# Nanobody mutations against a DUF4391 domain-containing protein

The target was a DUF4391 domain-containing protein from Flavobacteriia.

Target sequence: MVNELLSKSLKLPSQCWVKQKLPKTFFKRNFELTISEKKFLDEGNIIQQMEVTALVNVETSNISTFKDEYVTYEEIIFITVQTTHEQFDRQKNKIVDFIHKFIPNPTVVILHDVKQLLFSVAEKRINQNDNSKSVVEKTYISKSISFENQDNATSKFLDELSFEKANKINLFNYYQHFIQCCIGLQTAQINGTFVARPYQRSKEDAYVMEEIETLKYSIAALENQAKKETQLTEMVFINTEINKHRSKIEELTNKLSK

Starting nanobody, numbered sequentially along the chain: QVQLVESGGGLVQAGGSLRLSCTASGRTSSLQESAWFRQAPGKEREFLATVTELFRITYYMDSVKGRFTISRDKGKNTVYLQMDSLKPEDTAVYYCTANEGFGDEWEYWGQGTQVTVSS

The two are predicted to dock like this:
């Protein structure tokens, strides 16, 4: 299921596709894992299988490398990770963060269970203390995508991932296309429409969405506080703050639509 | 189907340096992981460092970190171990090993090369 969807969506050159299993022992052997990280990796129902599914570099794609003193884009790695349906929503952030932390290359992580998948990409920069390592600056995670039931925005997102539609000036621009698409799918959850916007606008949209999520969290906390409150003046104060946050959310949502 | 041959061992004074080489022959295009181990007399084989083709990751045990450097020359099918600031306790037979893919066990081993560090 996942491999068929990826082939149809990404349409990578045939030379890019690789089926290289990535066993848990790879991480234990090649990195110094904390006790918590070893335990996380050893939980049999969280990470069931990992595979390097595709490699995009100058030889497989004819896309030029990009390297400066802050970032290195010589090879983009596509990794599929299988989890259980029970663990998918619970563990998705931890799973993608684990992969992005340890694999220094620009990586497209595809997390899947038997019913659904999601994409994750990350902005990384060279570790100044050890140039063979990277530091993750920001991670993007798409909404989950059902194998069976895909709405219009999701279908447009999957179409936009196509190799032919991406900016292929260099590997940095190609990877940015995935970041733009992930952010575009996130904004579609709010305003209903998938659009792959230019990179800088997409990053602005991502910050706006983070602010919206912070306000929603604050509203939920205030609503719980109001349920416990017995004084009328405090209830009025709490409801006023809730309405202020809701108005701000509406303002920010309108900004995403423009 | 892959043969590994170590070279570069020998006798060296404490504080000195040696560079070990591990040259692969045969069907080498699928090799993804390479490593160095050592075995001192009466002791078990000890992992030292690894380098991967995919991801180009290097990793070192604390006992050798900062003194030993593993590297790879893909064009020569050769993996190196640069050993600096050598100590008498580094005296051992040094083995290279390699895997196709990312297998759970090390598939191919060299015969070993002796390194002796005198005080």
């Amino acid at each position: 299921m996942v491999n068929e969807l990826l082939s149809k969506s990404l349409k990578l050159p045939s030379q890019c596709w690789v089926k290289q299993k990535l066993p848990k022992t790879f991480f234990k052997r090649n990195f110094e894992l904390t006790i918590s990280e070893k335990k996380f990796l050893d939980e049999g129902n969280i990470i069931q299988q990992m595979e390097v599914t595709a490699l995009v570099n100058v030889e497989t794609s004819n896309i030029s490398t990009f390297k400066d003193e802050y970032v290195t884009y010589e090879e983009i790695i596509f990794i599929t990770v299988q989890t259980t349906h029970e663990q998918f929503d619970r563990q998705k952030n931890k799973i993608v963060d684990f992969i992005h932390k340890f694999i220094p290359n620009p990586t497209v992580v595809i997390l899947h269970d038997v019913k659904q998948l999601l994409f994750s990409v990350a902005e990384k920069r060279i570790n100044q203390n050890d140039n063979s390592k990277s530091v993750v600056e920001k991670t993007y995670i798409s909404k989950s995508i059902s194998f069976e039931n895909q709405d219009n925005a999701t279908s447009k997102f999957l179409d936009e991932l196509s190799f032919e539609k991406a900016n292929k000036i260099n590997l940095f621009n190609y990877y940015q296309h995935f970041i733009q698409c992930c952010i575009g799918l996130q904004t579609a959850q709010i305003n209903g429409t998938f659009v792959a916007r230019p990179y800088q606008r997409s990053k602005e949209d991502a910050y706006v969405m983070e602010e919206i999520e912070t306000l929603k969290y604050s509203i939920a906390a205030l609503e719980n506080q109001a349920k416990k409150e017995t004084q009328l003046t405090e209830m009025v104060f709490i409801n006023t703050e809730i309405n202020k946050h809701r108005s701000k959310i509406e303002e920010l949502t309108n900004k995403l639509s423009k | 189907q892959v043969q590994l041959v170590e070279s570069g061992g020998g006798l060296v004074q404490a504080g000195g340096s040696l560079r070990l080489s591990c040259t692969a022959s045969g069907r080498t295009s699928s090799l993804q992981e390479s490593a160095w181990f050592r075995q001192a007399p009466g002791k078990e084989r000890e992992f030292l460092a690894t380098v991967t083709e995919l991801f180009r990751i290097t990793y070192y045990m604390d006992s050798v970190k900062g003194r030993f450097t593993i590297s790879r020359d893909k064009g020569k099918n050769t993996v190196y171990l640069q050993m600096d600031s050598l100590k008498p306790e580094d005296t051992a037979v040094y083995y290279c090993t390699a895997n196709e893919g990312f297998g759970d066990e090390w598939e191919y081993w060299g015969q070993g090369t002796q390194v002796t560090v005198s005080s």

All structures and binding effects described here were predicted by computation, and none was measured.

## Leu54→Ala

Leu54, in the nanobody's CDR2, rested against target Val52 and Leu55. With alanine in its place, computed binding went down sharply, and the starting design remained the baseline.

Ala54 still reached target Leu55 but not Val52. New contacts from binder Glu33 to target Phe26 and from binder Phe102 to target Val52 did not compensate. A methyl group was probably too small to cover this hydrophobic patch.

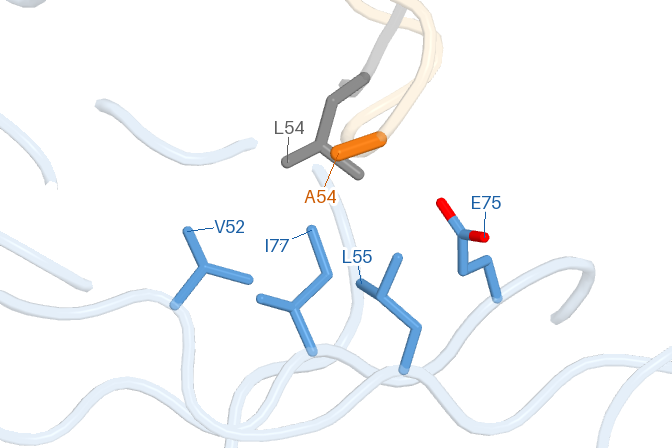
Leu54→Ala, with the old side chain in gray, the new one in orange, and target Val52, Leu55, Glu75 and Ile77 in blue. Throughout, dashed lines are the polar contacts of just the one model drawn; only those that persist from model to model count as bonds in the text.

## Thr52→Val

Thr52 in CDR2 only grazed target Phe26 and Asn30. The valine variant ranked better and became the baseline.

Binder Val52 packed against both target residues. Valine has nearly the shape of threonine, with a methyl in place of the hydroxyl, so it likely offered the aromatic ring a more suitable nonpolar surface without needing much more room.

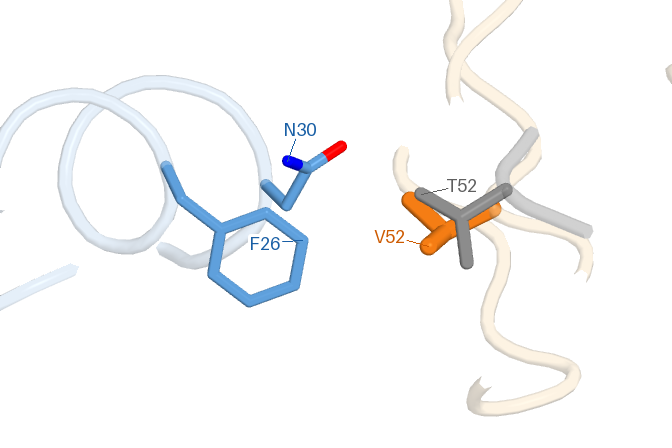
Thr52→Val beside target Phe26 and Asn30.

## Ile57→Tyr

Ile57 in CDR2, which lay against target Phe31 and Pro104, was changed to tyrosine. This variant scored far below the baseline and was dropped.

Tyr57 kept both contacts and added target Asn30, but binder Glu33 and Thr50 lost their hydrogen bonds to that asparagine, and binder Val52 no longer packed against it. The larger ring seemed to disturb the network around target Asn30. That apparently outweighed a new contact between binder Phe55 and target Val52 and a salt bridge between binder Lys65 and target Asp130.

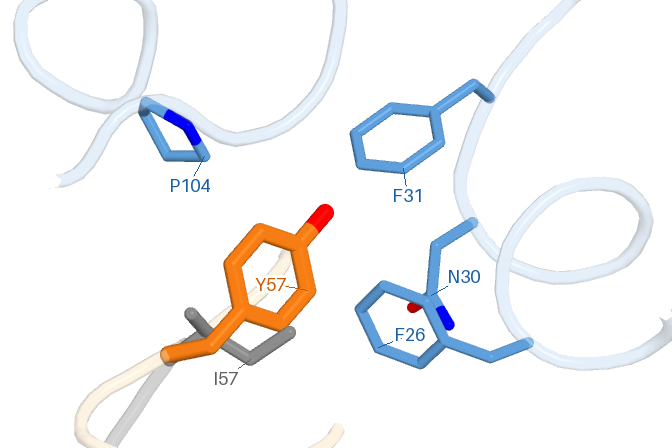
Ile57→Tyr with target Phe26, Asn30, Phe31 and Pro104, the earlier binder superimposed on the new pose.

## Leu54→Arg

Arginine replaced the CDR2 leucine that touched target Val52 and Leu55. Computed binding was essentially unchanged, and the baseline kept Leu54.

Like alanine, Arg54 held on to target Leu55 and lost Val52, so that loss alone could not explain alanine's result. Arginine's long aliphatic stem may have supplied enough bulk to stand in for leucine.

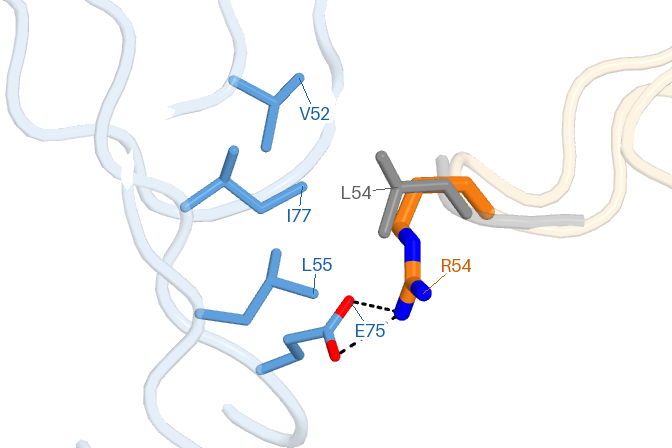
Leu54→Arg near target Val52, Leu55, Glu75 and Ile77.

## Val52→Glu and Phe55→Met

This variant combined Val52→Glu and Phe55→Met in CDR2. Binder Val52 had touched target Phe26 and Asn30, while Phe55 sat among target Leu22, Phe26, Ile77 and Ile103. The pair was predicted to bind much worse, and neither mutation was kept.

Glu52 retained only target Phe26. Met55 lost target Ile103 but gained Val52 and a backbone hydrogen bond to Asn105. The salt bridge from binder Arg56 to target Glu74 disappeared, although binder Leu54, Ile57 and Lys65 found new partners. A charge beside a nonpolar surface and the loss of an aromatic ring were both plausible costs, but their effects could not be separated.

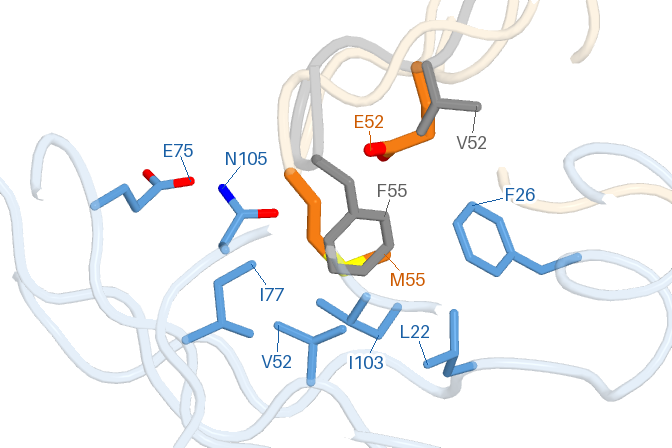
Phe55→Met and Val52→Glu with target residues including Leu22, Phe26, Ile77, Ile103 and Asn105.

## Phe55→Tyr

Tyrosine added a hydroxyl to the CDR2 ring that nestled among target Leu22, Phe26, Ile77 and Ile103. The variant ranked far worse, leaving the baseline as it was.

No reliable bound arrangement emerged, so its contacts could not be read. The hydrophobic pocket may have had neither space nor a hydrogen-bonding partner for the hydroxyl.

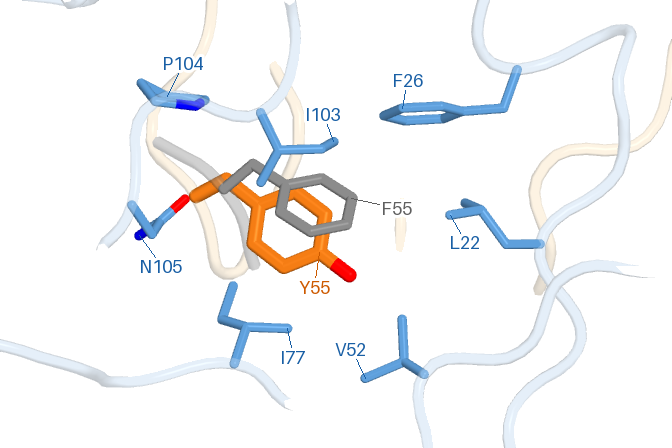
Phe55→Tyr overlaid on the earlier design's pose, with target residues including Leu22, Phe26, Ile77 and Ile103.

## Tyr59→Arg

Tyr59 in CDR2 lay across target Asn30, Phe31 and Glu32. When it became arginine, computed binding went down, so tyrosine stayed.

Arg59 touched only target Asn30 and formed no salt bridge with Glu32, despite their opposite charges. Binder Val52 also lost its packing against target Asn30, and binder Asp104 its backbone hydrogen bond to target Arg29. The flat ring probably covered this stretch better than a flexible chain could.

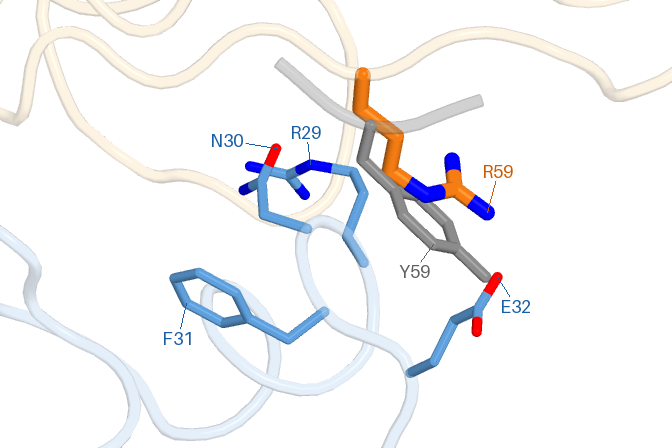
Tyr59→Arg alongside target Arg29, Asn30, Phe31 and Glu32.

## Gly103→Ala

Gly103 in CDR3 made a backbone hydrogen bond to target Arg29. The alanine variant scored above the baseline and was carried forward.

Ala103 made the same bond and nothing new, so the contacts did not explain the gain. One possibility was that alanine, being less flexible than glycine, helped hold the loop in its bound shape.

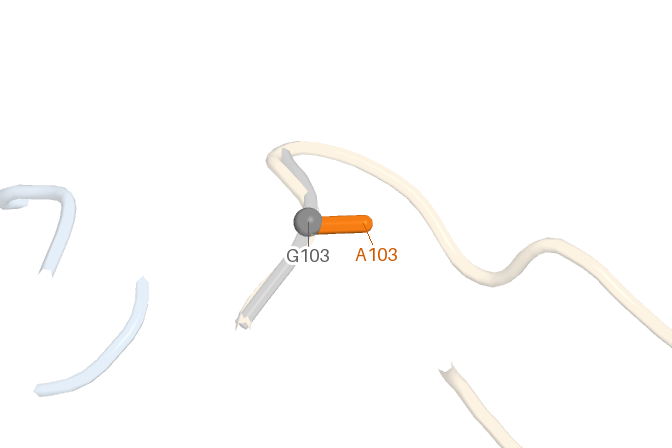
Gly103→Ala, with no target residue near enough to be drawn.

## Phe55→Thr

Threonine took the place of CDR2's Phe55, which contacted target Leu22, Phe26, Ile77 and Ile103. Computed binding fell steeply, and the mutation was discarded.

As with tyrosine, the nanobody could not be placed on the target with confidence. A short, polar side chain presumably left much of the hydrophobic pocket empty. Together, these results suggested a site closely matched to phenylalanine.

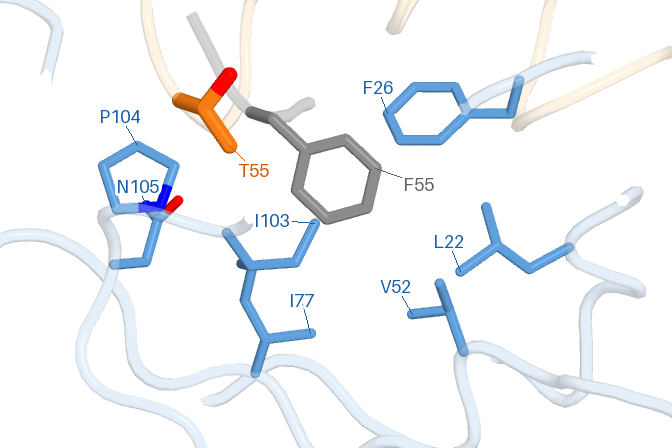
Phe55→Thr with target residues including Leu22, Phe26, Ile77 and Ile103.

## Asp104→Glu and Glu107→Gln

Asp104→Glu and Glu107→Gln were made together in CDR3. Asp104 had a hydrogen bond to target Thr25 and a backbone hydrogen bond to target Arg29, whereas Glu107 had no lasting contact with the target. The variant was predicted to bind better, and both mutations entered the baseline.

Glu104 packed against target Pro23 and made backbone hydrogen bonds to Thr25 and Arg29. Gln107 still had no steady partner. The extra methylene at position 104 may have improved the fit, and removing a charge at 107 may also have mattered, but neither mutation was tested alone.

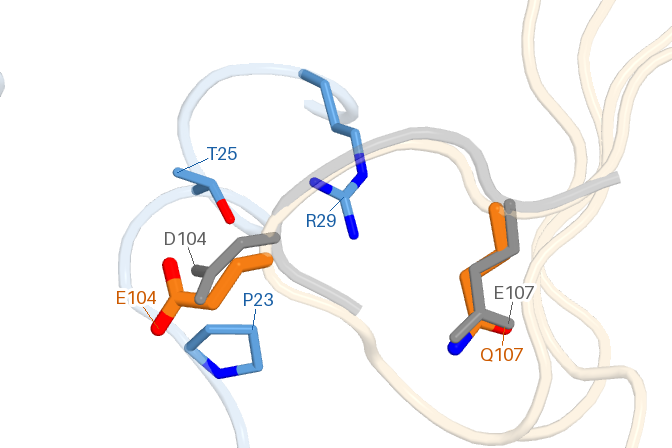
Asp104→Glu and Glu107→Gln with target Pro23, Thr25 and Arg29.

## Val52→Ser

Binder Val52, seated against target Phe26 and Asn30, was changed to serine. This CDR2 variant ranked much worse, and valine was retained.

Ser52 touched target Phe26 but lost Asn30, and binder Glu104 lost its backbone hydrogen bond to target Thr25. Smaller and more polar than valine, serine likely filled the space poorly, in line with the earlier preference for valine over threonine.

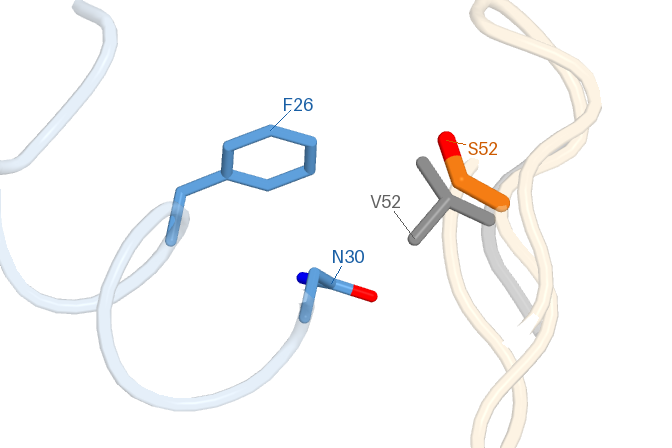
Val52→Ser beside target Phe26 and Asn30.

## Asn99→Glu

Asn99 in CDR3 made only glancing contact with target Arg29. With glutamate there, the variant scored far below the baseline and was not adopted.

Glu99 did form a salt bridge with target Arg29, and binder Gly101 gained a backbone hydrogen bond to target Gln20. However, binder Glu33 and Val52 lost their packing against target Phe26 and Asn30, respectively, and binder Glu104 lost its backbone bond to target Thr25. Target Arg29 was already paired with binder Glu33, so another carboxylate nearby may have unsettled the site more than it helped.

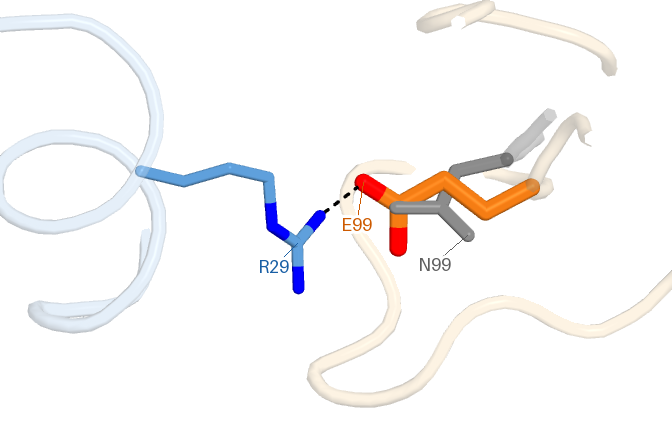
Asn99→Glu next to target Arg29.

## Val52→Arg

Arginine was substituted for the CDR2 valine that touched target Phe26 and Asn30. The variant was predicted to bind far worse, and the baseline stood.

The modelling gave no dependable pose to inspect. A long, charged side chain probably could not fit a space that suited a compact, nonpolar one.

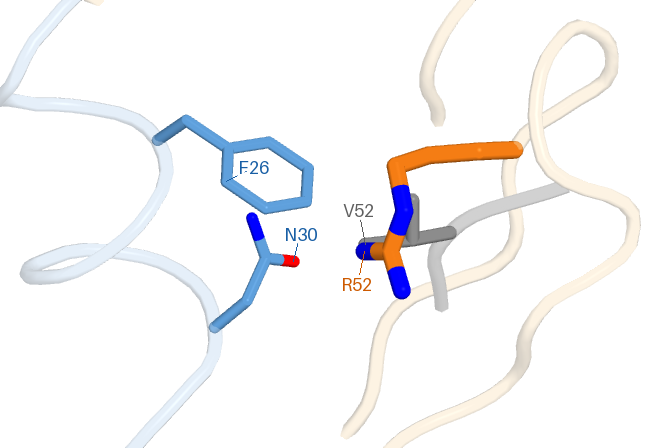
Val52→Arg with target Phe26 and Asn30.

## Leu54→Ser

In this baseline, CDR2's Leu54 lay against target Val52, Leu55 and Ile77. Changing it to serine sent computed binding down by a large margin, so leucine stayed.

Ser54 merely brushed target Leu55, Glu75 and Asn105, and a new contact between binder Phe102 and target Val52 did not make up the difference. With alanine also costly and arginine tolerated, the position appeared to need a side chain with substantial aliphatic length.

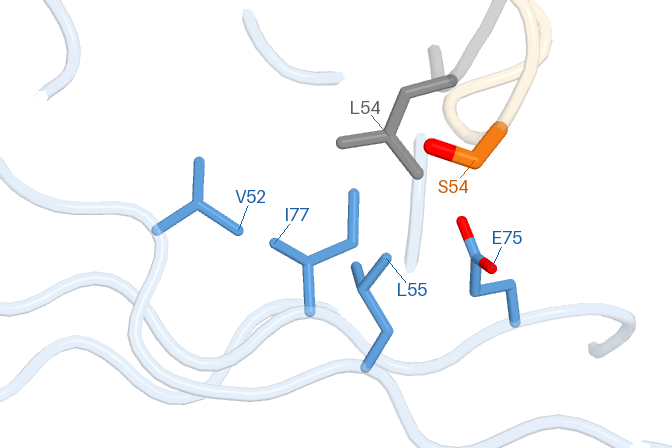
Leu54→Ser near target Val52, Leu55, Glu75 and Ile77.

## The final design

The best design carried Thr52→Val, Gly103→Ala, Asp104→Glu and Glu107→Gln. It ranked far better than the starting nanobody, and its interface was predicted with confidence.

Final sequence: QVQLVESGGGLVQAGGSLRLSCTASGRTSSLQESAWFRQAPGKEREFLATVVELFRITYYMDSVKGRFTISRDKGKNTVYLQMDSLKPEDTAVYYCTANEGFAEEWQYWGQGTQVTVSS

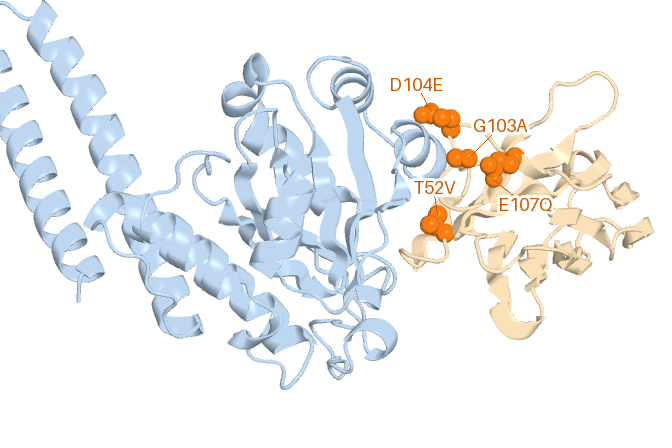
The whole final complex, with the target in pale blue, the binder in pale orange and the side chains that differ from the start as orange spheres.

## What the predictions favored

The predictions favored a closely fitted, largely hydrophobic CDR2. That meant a compact nonpolar residue at binder position 52 against target Phe26 and Asn30, a long aliphatic side chain at 54 over target Leu55, and phenylalanine at 55 among target Phe26, Ile77 and Ile103. Isoleucine at 57 and tyrosine at 59 covered the area around target Phe31, though each was compared with only one alternative.

Polar contacts accompanied this core. Binder Glu33 and Thr50 hydrogen-bonded to target Asn30, while binder Glu33 and Arg56 formed salt bridges with target Arg29 and Glu74, respectively. In CDR3, Phe102 lay against target Gln20, Leu22, Pro23 and Phe26, and Trp106 against target Arg29. These binder residues were never mutated, so their importance was inferred from contacts alone. CDR3 ranked better with alanine at 103 and with Glu104 and Gln107 as a pair.

The predictions disfavored small residues at binder position 54, polar or charged ones at 52, departures from phenylalanine at 55, tyrosine at 57, arginine at 59 and glutamate at 99. Variants that gained a salt bridge while losing contacts around target Asn30 all ranked far worse, which argued for preserving that network before adding to it.